# Mutating a nanobody against steroid delta-isomerase

The target is a bacterial steroid delta-isomerase: MRAAMQEYIDAFNRRDAEAVIALYADDASVEDPVGTEPKVGIEAIAEFYRYSVGLGAELSLVAPIRTSHANSAAMAFDVQVTLEQGPCLIRVIDVMTFNEAGKFTSMRAYWGPGDMAFQPAD

The starting binder is a nanobody, numbered sequentially along its chain: QLQLVESGGGLVQAGGSMRLSCAASGSIRGSYMGWHRQAPGKQRELVAAISSVDIYYDDSVKGRFTISRDNTKNTVYLQMNSLKVEDTAVYYCARIDFRGRDVKFYWGQGTQVTVSS

Folding the sequences together gives this model.
């Protein structure tokens, strides 16, 4: 579990959308942020991450990855991304569930407007 | 194309109250809506946001400002009480759309709020 969570961060930072997609089971779901329409199944997930990784965000863990006594893990990280309105730091918590093959079966990302901080442009 | 039209701004004495309105050209029922403000030389900052399940306030306005919405009129309100000179800014209504971590803001034209001492 911990290694897959770390690879999610590392693959994003490498701009490697296919490495991110490869972490998912074919029947997985992604809800990012929680409360928006989920991406269900590997085709929808692939489209989502090819777009999302293409934004050029930099992800930085703000605490050690948390595992559990079950098939779930969570991580807290900052997303540094440049949006249309300028550079922005987003505070995010991801919670993933896993199958026995160690693939993600779900990802739920917790963040909202109050977790965004726009920064001065250089 | 979505249009947001703010109204209700103007000049007010410190300690006074003002209510801003934002009329949307389409449904806001499932949307995250926000009020942002921008003082001269400052970055635009989130003041308050509302969805069907959540309300957020910046710490600088908590207890003084109240965001609300009327889905039947597609209108968002900001009730501002106990106004301070530092609340002086252009106030913008926004629809906040989340496409993963690519956040899109649809802004209104802004309305000036000036708080005099």
């Amino acid at each position: 579990m911990r290694a897959a969570m770390q690879e999610y961060i590392d693959a994003f930072n490498r701009r490697d959308a296919e490495a991110v997609i490869a972490l998912y089971a074919d029947d997985a779901s992604v809800e990012d942020p929680v409360g928006t329409e989920p991406k269900v199944g590997i085709e929808a997930i692939a489209e989502f991450y090819r777009y999302s990784v293409g934004l050029g965000a930099e992800l930085s863990l703000v605490a050690p990855i948390r595992t559990s006594h079950a098939n779930s893990a969570a991580m807290a990280f900052d997303v540094q991304v440049t949006l249309e309105q300028g550079p922005c730091l987003i505070r995010v918590i991801d919670v993933m569930t896993f199958n026995e093959a160690g693939k993600f079966t779900s990802m739920r990302a917790y963040w909202g407007p109050g977790d965004m901080a726009f920064q001065p442009a250089d | 194309q979505l249009q947001l039209v703010e109204s209700g701004g103007g000049l007010v004495q410190a300690g006074g109250s003002m209510r801003l309105s934002c009329a949307a050209s389409g449904s806001i029922r499932g949307s995250y809506m926000g009020w942002h403000r921008q003082a001269p030389g400052k970055q635009r900052e989130l003041v308050a946001a509302i969805s069907s399940v959540d309300i957020y306030y910046d710490d600088s306005v908590k207890g003084r400002f109240t965001i609300s919405r009327d889905n039947t009129k597609n209108t968002v309100y900001l009730q501002m009480n106990s106004l301070k000179v530092e609340d002086t800014a252009v106030y913008y209504c926004a629809r906040i759309d989340f496409r993963g971590r690519d956040v899109k803001f649809y802004w209104g034209q802004g309305t000036q709020v000036t708080v005099s001492s």

Every structure and every effect on binding described here is a computational prediction, not a measurement.

## Trial 1: I96P/R101E

If I96P/R101E is engineered into the starting binder, the target is predicted to find it a far looser partner. Both positions lie in CDR3, the nanobody's third binding loop. Ile96 rests on target Pro113, while Arg101 forms salt bridges with target Asp32 and Asp94, hydrogen-bonds to Tyr8 and lies against Phe77 and Trp111.

The variant cannot be placed reliably on the target. Glutamate would face two acidic residues, a likely source of repulsion, and proline may also distort the base of the loop. The starting design remains the parent sequence.

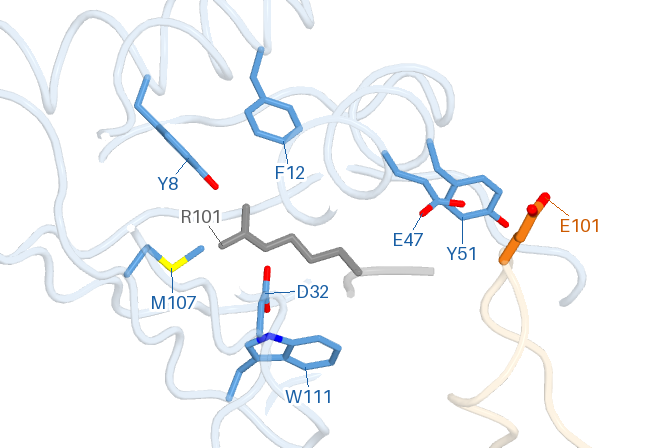
R101E overlaid on the earlier pose, with the old side chain gray, the new one orange and target residues, including Tyr8, Asp32 and Trp111, blue. Each close-up shows one of several predicted models, with close polar atoms joined by dashes; the description keeps to bonds found in a majority of the models.

## Trial 2: Y56R/D102P/V103I

Within the binding region, Y56R/D102P/V103I is predicted to strongly disfavor binding. In the parent sequence, Tyr56 of CDR2 covers target Gly114. In CDR3, Asp102 hydrogen-bonds to target Tyr51 and touches Leu55, and Val103 sits among target Leu83, Trp111 and Met116.

No dependable complex emerges. Proline removes the hydrogen-bonding side chain and restricts the backbone, while arginine replaces a flat ring with a flexible charge. Either could be responsible, and all three mutations are dropped.

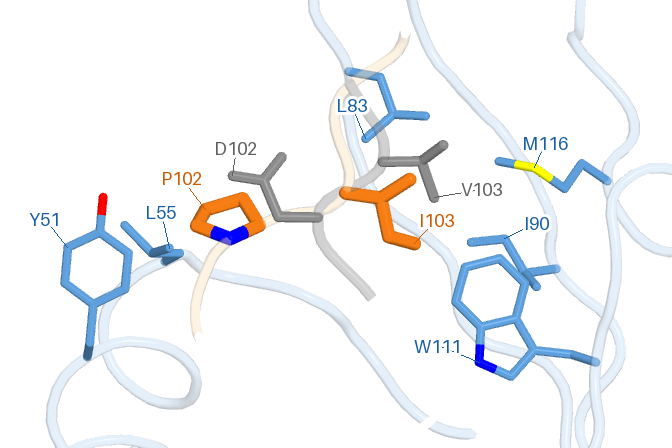
D102P and V103I near target Tyr51, Leu55, Leu83, Trp111 and Met116.

## Trial 3: S52E/R101Y

Predicted affinity for the S52E/R101Y variant goes up. The binder gives up Arg101's salt bridges and hydrogen bond, and Tyr101 instead settles against target Phe12, Val79 and Trp111. A hydrogen bond from framework Gln43 to the backbone of target Gln119 also disappears.

Binder position 52, in CDR2, makes no consistent contact before or after, so the likelier explanation is that this largely hydrophobic pocket suits an uncharged side chain. Both mutations enter the parent sequence.

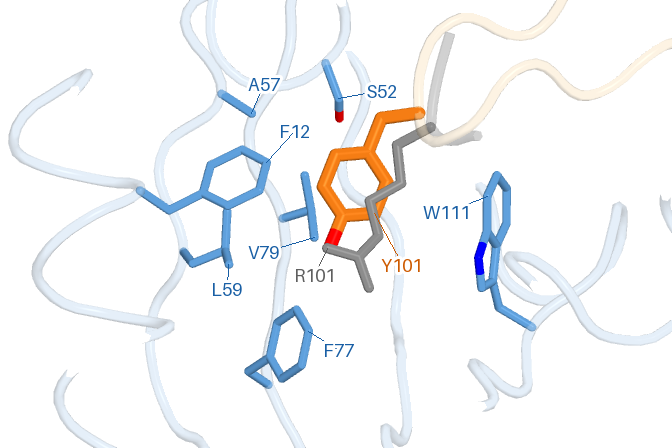
R101Y among target Phe12, Phe77, Val79 and Trp111.

## Trial 4: R99A/Y101E

With R99A/Y101E built in, the binder is expected to be a much looser partner for the target. Its Arg99, in CDR3, had leaned on target Tyr51, and its Tyr101 on Phe12, Val79 and Trp111.

The variant has no trustworthy binding position. Alanine shortens one contacting side chain, and glutamate would probably pay heavily to shed water among nonpolar neighbors. The parent sequence stands.

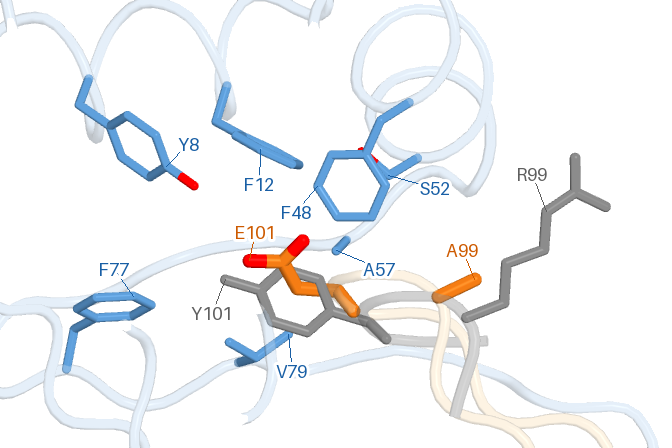
Y101E and R99A with target Phe12, Phe48, Phe77 and Val79.

## Trial 5: F98V/V103M

F98V/V103M within CDR3 disfavors binding in the prediction. Binder Phe98 spans target Pro33, Trp111 and Pro113, but valine reaches only the first two. Met103 adds target Leu83 and Ile90 to the Trp111 and Met116 contacts of Val103.

Nearby, binder Ile96 trades target Pro113 for Met116, and Tyr101 loses target Trp111. Binder Arg99 gains target Phe48, and Gly100 forms a backbone hydrogen bond with target Asp32. Uncovering Pro113 may outweigh these gains, and neither mutation is kept.

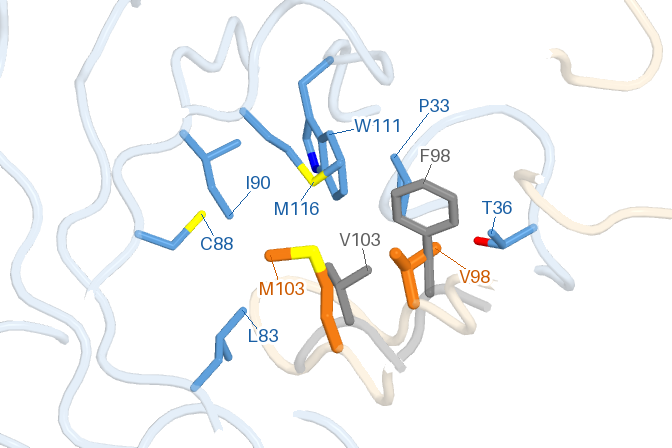
V103M and F98V beside target Pro33, Leu83, Ile90, Trp111 and Met116.

## Trial 6: Y32T/V103K

Predicted affinity for the Y32T/V103K variant falls sharply. Binder Tyr32, in CDR1, had touched target Pro113, and Val103 had met target Trp111 and Met116.

The new complex is too uncertain to read contacts from. Threonine may be too short to reach the proline, and lysine brings a charge to a greasy patch. Both are discarded.

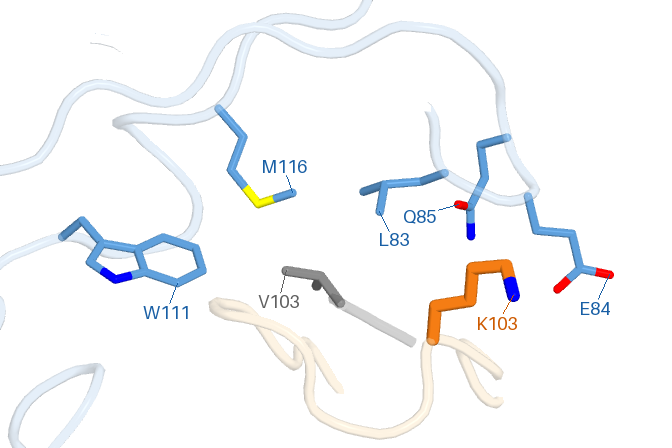
V103K overlaid on the earlier pose, near target Leu83, Trp111 and Met116.

## Trial 7: Y32P/R99P

If the binder carries Y32P/R99P, the target is predicted to hold it far more loosely. The mutations remove the side chains that meet target Pro113 and Tyr51, respectively, and no convincing arrangement is found. Proline lacks a backbone amide hydrogen and allows few conformations, so it may reshape either loop. The parent sequence is unchanged.

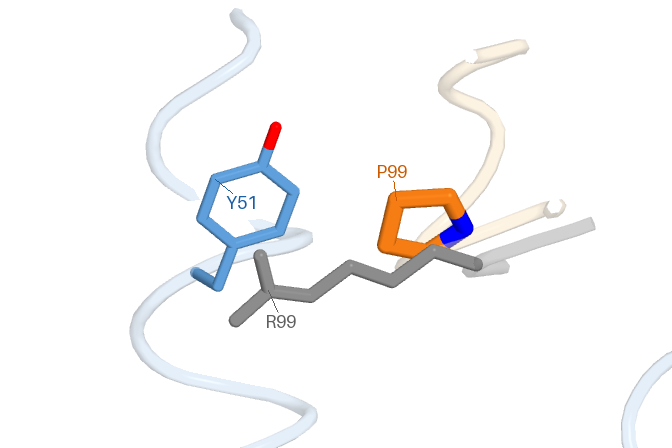
R99P next to target Tyr51.

## Trial 8: Y101F/F105N

Y101F/F105N in the binding loop is computed to disfavor binding. Binder Phe101 keeps target Phe12 and Val79, loses Trp111 and adds Leu55, Ala57 and Val81, while the Gly100 backbone bond to target Asp32 appears. Binder Phe105 had lain across target Gln85, Met116 and Phe118, whereas Asn105 only hydrogen-bonds to Gln85.

Since position 101 stays well surrounded, the missing ring at 105 is the likelier cause. The pair is not carried forward.

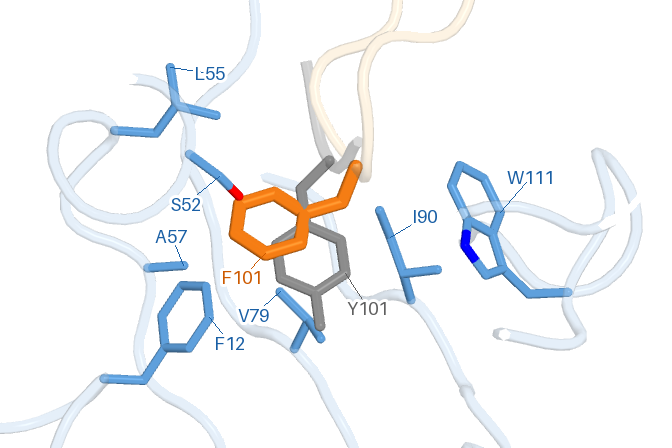
Y101F among target Phe12, Leu55, Ala57, Val79 and Trp111.

## Trial 9: Y56I/V103A

Predicted affinity for the Y56I/V103A variant drops a long way. Binder Tyr56 had covered target Gly114, and Val103 had touched target Trp111 and Met116, but the variant finds no reliable position.

Glycine leaves its backbone exposed to a flat ring, which branched isoleucine may imitate poorly, and alanine could leave a gap at the hydrophobic patch. Neither is retained.

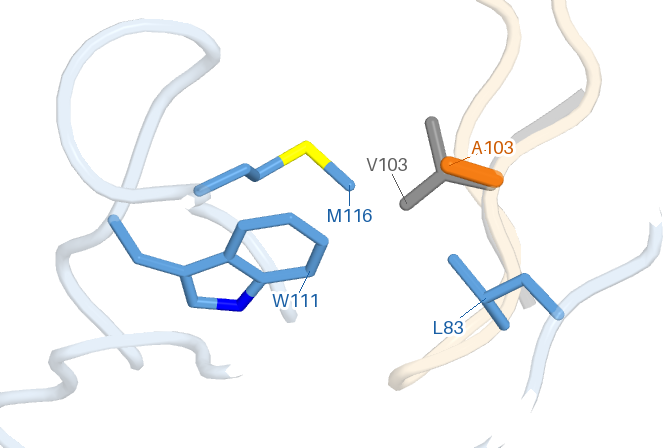
V103A facing target Leu83, Trp111 and Met116.

## Trial 10: D102N/V103I

Engineering in D102N/V103I is expected to give the target a looser partner. Binder Asn102 preserves the hydrogen bond to target Tyr51 but loses Leu55, while Ile103 adds target Leu83 to Trp111 and Met116.

The Gly100 backbone bond to target Asp32 forms, yet binder Ile96, Arg99 and Tyr101 lose target Pro113, Tyr51 and Trp111, respectively. Even conservative mutations seem able to unseat their neighbors. The parent sequence stays.

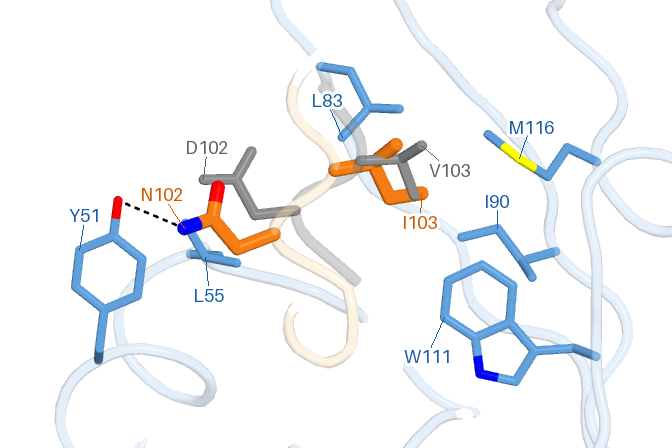
V103I and D102N with target Tyr51, Leu55, Leu83, Trp111 and Met116.

## Trial 11: Y101N/F105A

Y101N/F105A within CDR3 heavily disfavors modelled binding. The binder loses one ring from the pocket of target Phe12, Val79 and Trp111, and another from the surface of Gln85, Met116 and Phe118. No well-defined complex results, plausibly because these small replacements bury too little nonpolar surface. Both are dropped.

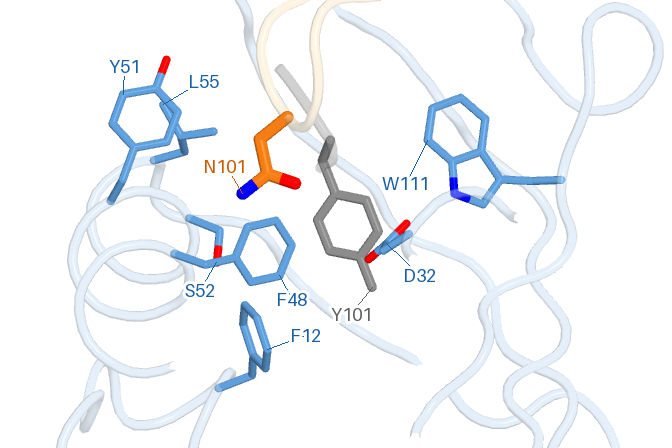
Y101N near target Phe12, Asp32, Leu55 and Trp111.

## Trial 12: Y56N/I96T

Predicted affinity for the Y56N/I96T variant goes down steeply. Binder Tyr56 and Ile96 had covered the adjacent target residues Gly114 and Pro113, and the variant's placement is uncertain. Smaller, more polar side chains probably cover this stretch poorly, though the two effects cannot be separated. The parent sequence is kept.

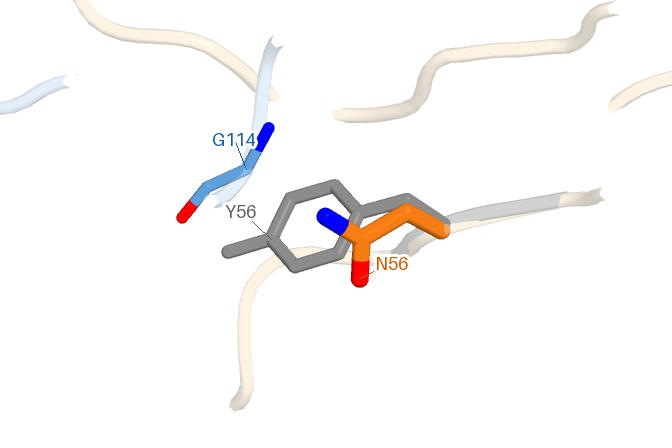
Y56N overlaid on the earlier pose, beside target Gly114.

## Trial 13: S31Y/R99Y/Y101P

If S31Y/R99Y/Y101P is introduced, the target is predicted to find the binder a roughly unchanged partner. Position 31, in CDR1, has no lasting contact either way. Binder Pro101 gives up tyrosine's pocket contacts and touches only target Ser52, but Tyr99 adds target Lys39 and Phe48 to Tyr51, and Gly100 bonds to the backbone of target Asp32.

Gains and losses appear to cancel, and the mutations are not adopted.

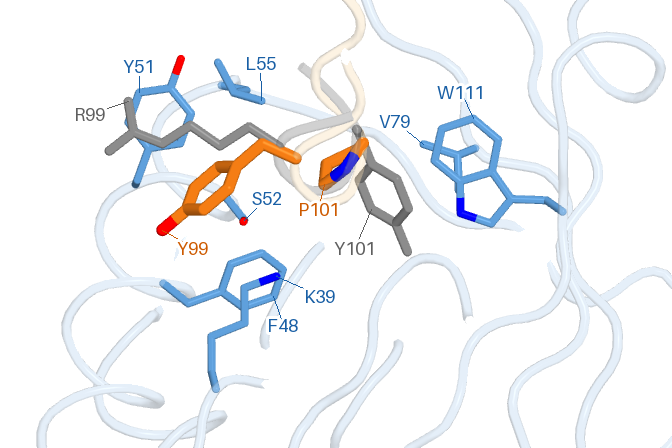
Y101P and R99Y with target Lys39, Phe48, Tyr51 and Ser52.

## Trial 14: R99N/Y101L

R99N/Y101L within the binding region is predicted to favor binding. Binder Asn99 exchanges arginine's contact with target Tyr51 for a hydrogen bond to Lys39, removing a positive charge near that lysine. Leu101 keeps target Val79 and meets Leu55 in place of Phe12 and Trp111.

Elsewhere, binder Gly100 bonds to the backbone of target Asp32, Phe98 reaches target Met116, and Gln43 regains its bond to target Gln119. Binder Asp102 loses its Tyr51 hydrogen bond and its Leu55 contact. The smaller side chains may let the whole loop seat better, and both join the parent sequence.

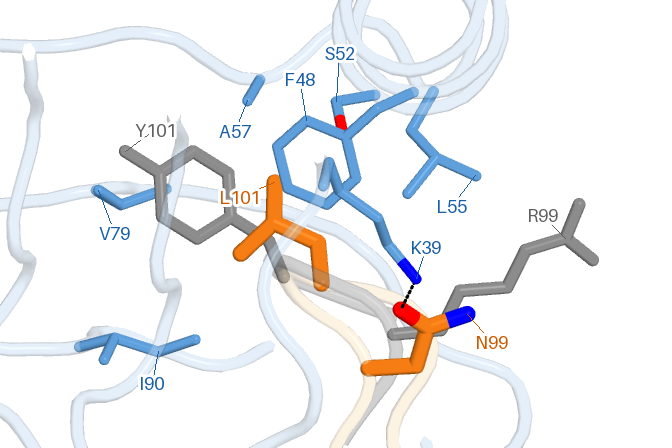
Y101L and R99N with target Lys39, Phe48, Leu55 and Val79.

## Trial 15: F98I/D102Y/F105H

Predicted affinity for the F98I/D102Y/F105H variant goes far down. Binder Phe98 had touched target Pro33, Trp111, Gly112, Pro113 and Met116, and isoleucine loses Gly112 and Met116. Binder Ala49 also leaves Pro113.

Tyr102 still meets target Tyr51, His105 keeps target Gln85 and Phe118 while adding a hydrogen bond to Gln85, and binder Lys104 gains a salt bridge with target Glu84. These polar additions apparently cannot repay the lost packing, and the variant is set aside.

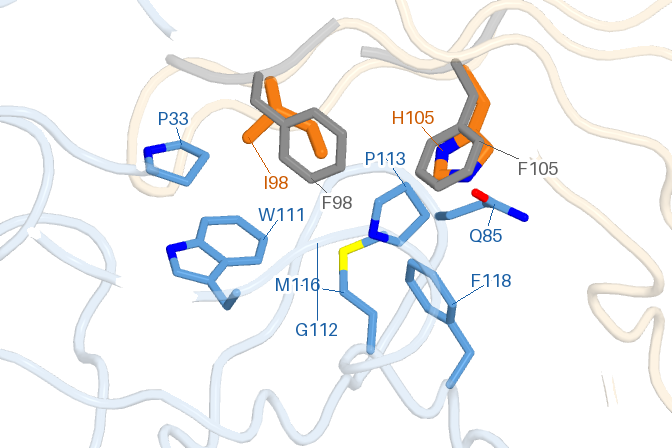
F98I and F105H against target Pro33, Gln85, Trp111, Pro113 and Phe118.

## Trial 16: Y32L/F98N/N99W

With Y32L/F98N/N99W in place, the target is expected to find the binder a much looser partner. Binder Leu32 still touches target Pro113, but Asn98 retains only target Pro33. Trp99 swaps the hydrogen bond for packing against target Lys39, Phe48 and Tyr51.

Binder Asp102 recovers its Tyr51 bond and Leu55 contact, while Ile96 loses target Pro113 and Leu101 loses target Leu55. Removing the central ring at 98 is the most plausible cause. None of the three is kept.

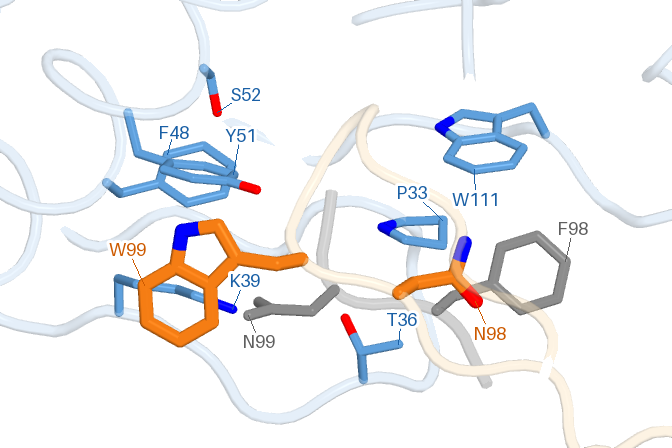
F98N and N99W near target Pro33, Lys39, Phe48, Tyr51 and Trp111.

## Trial 17: F98L/L101V/D102E

F98L/L101V/D102E within CDR3 is computed to strongly disfavor binding. Binder Leu98 holds target Pro33, Trp111 and Gly112 but loses Pro113 and Met116. Val101 adds target Phe12, Ser52 and Ala57, and Glu102 gains a hydrogen bond to target Tyr51 and a contact with Leu55.

The visible losses are at position 98, suggesting that hydrophobicity without phenylalanine's broad face is insufficient, although that mutation is not tested alone. The parent sequence stands.

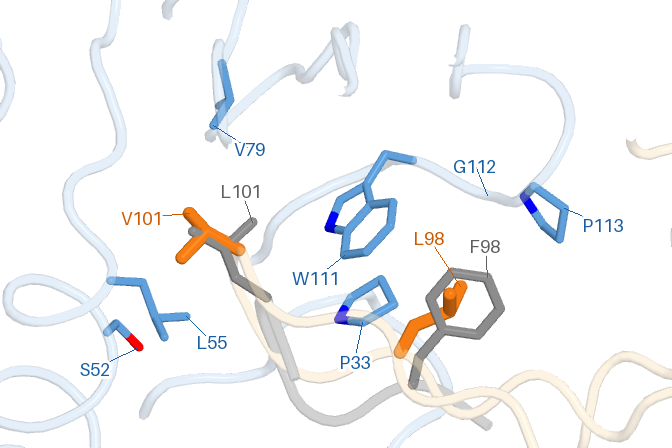
L101V and F98L among target Pro33, Leu55, Val79, Trp111 and Pro113.

## Trial 18: R29I/S51N/F105Y

Predicted affinity for the R29I/S51N/F105Y variant goes up. Binder positions 29 in CDR1 and 51 in CDR2 have no persistent target contact before or after, and Tyr105 lies against target Gln85 and Phe118 just as phenylalanine does. The ring is preserved, but the contacts do not explain the gain. All three mutations enter the parent sequence.

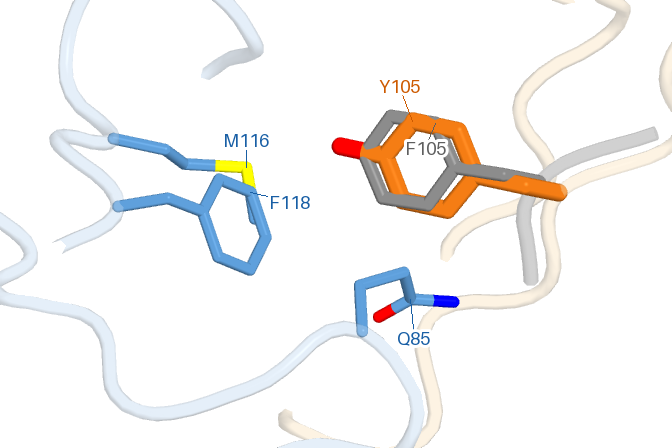
F105Y beside target Gln85, Met116 and Phe118.

## The resulting design

The best design carries R29I/S51N/S52E/R99N/R101L/F105Y and is predicted to bind far better than the start, with a confidently modelled interface.

Its sequence is: QLQLVESGGGLVQAGGSMRLSCAASGSIIGSYMGWHRQAPGKQRELVAAINEVDIYYDDSVKGRFTISRDNTKNTVYLQMNSLKVEDTAVYYCARIDFNGLDVKYYWGQGTQVTVSS

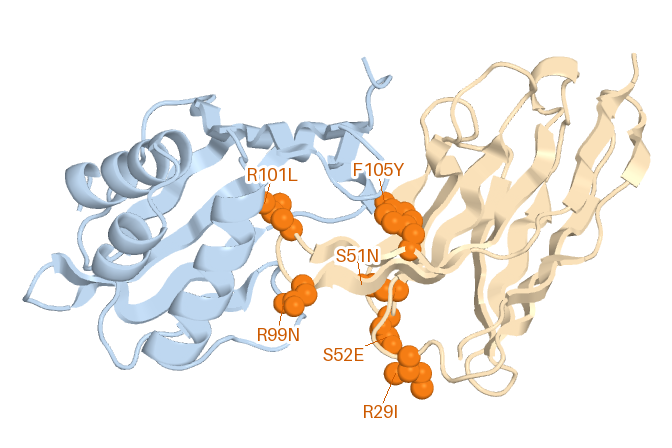
The final complex, with the target pale blue, the binder pale orange and side chains that differ from the start as orange spheres.

## What this target wants from a binder

The predictions favor a hydrophobic core around target Trp111, Pro113 and Met116, though every preference is inferred from mutations made in combination. Binder Phe98 is central, and variants with valine, isoleucine, leucine or asparagine there all fare worse. Binder Tyr32, Leu46, Ala49 and Ile96 surround Pro113, Tyr56 covers target Gly114, and compact Val103 fits against target Leu83, Trp111 and Met116.

Around that core, they favor leucine or tyrosine at binder position 101 near target Val79, and tyrosine or phenylalanine at 105 against target Gln85 and Phe118. A neutral hydrogen-bonding residue at 99 suits target Lys39. The backbone bond from binder Gly100 to target Asp32 accompanies the best design but also appears in poorer ones.

The predictions argue against glutamate at binder position 101, charge or a change of size at 103, loss of the rings at 32, 56, 98 and 105, and most proline substitutions. New contacts elsewhere seldom make up for lost packing in the core.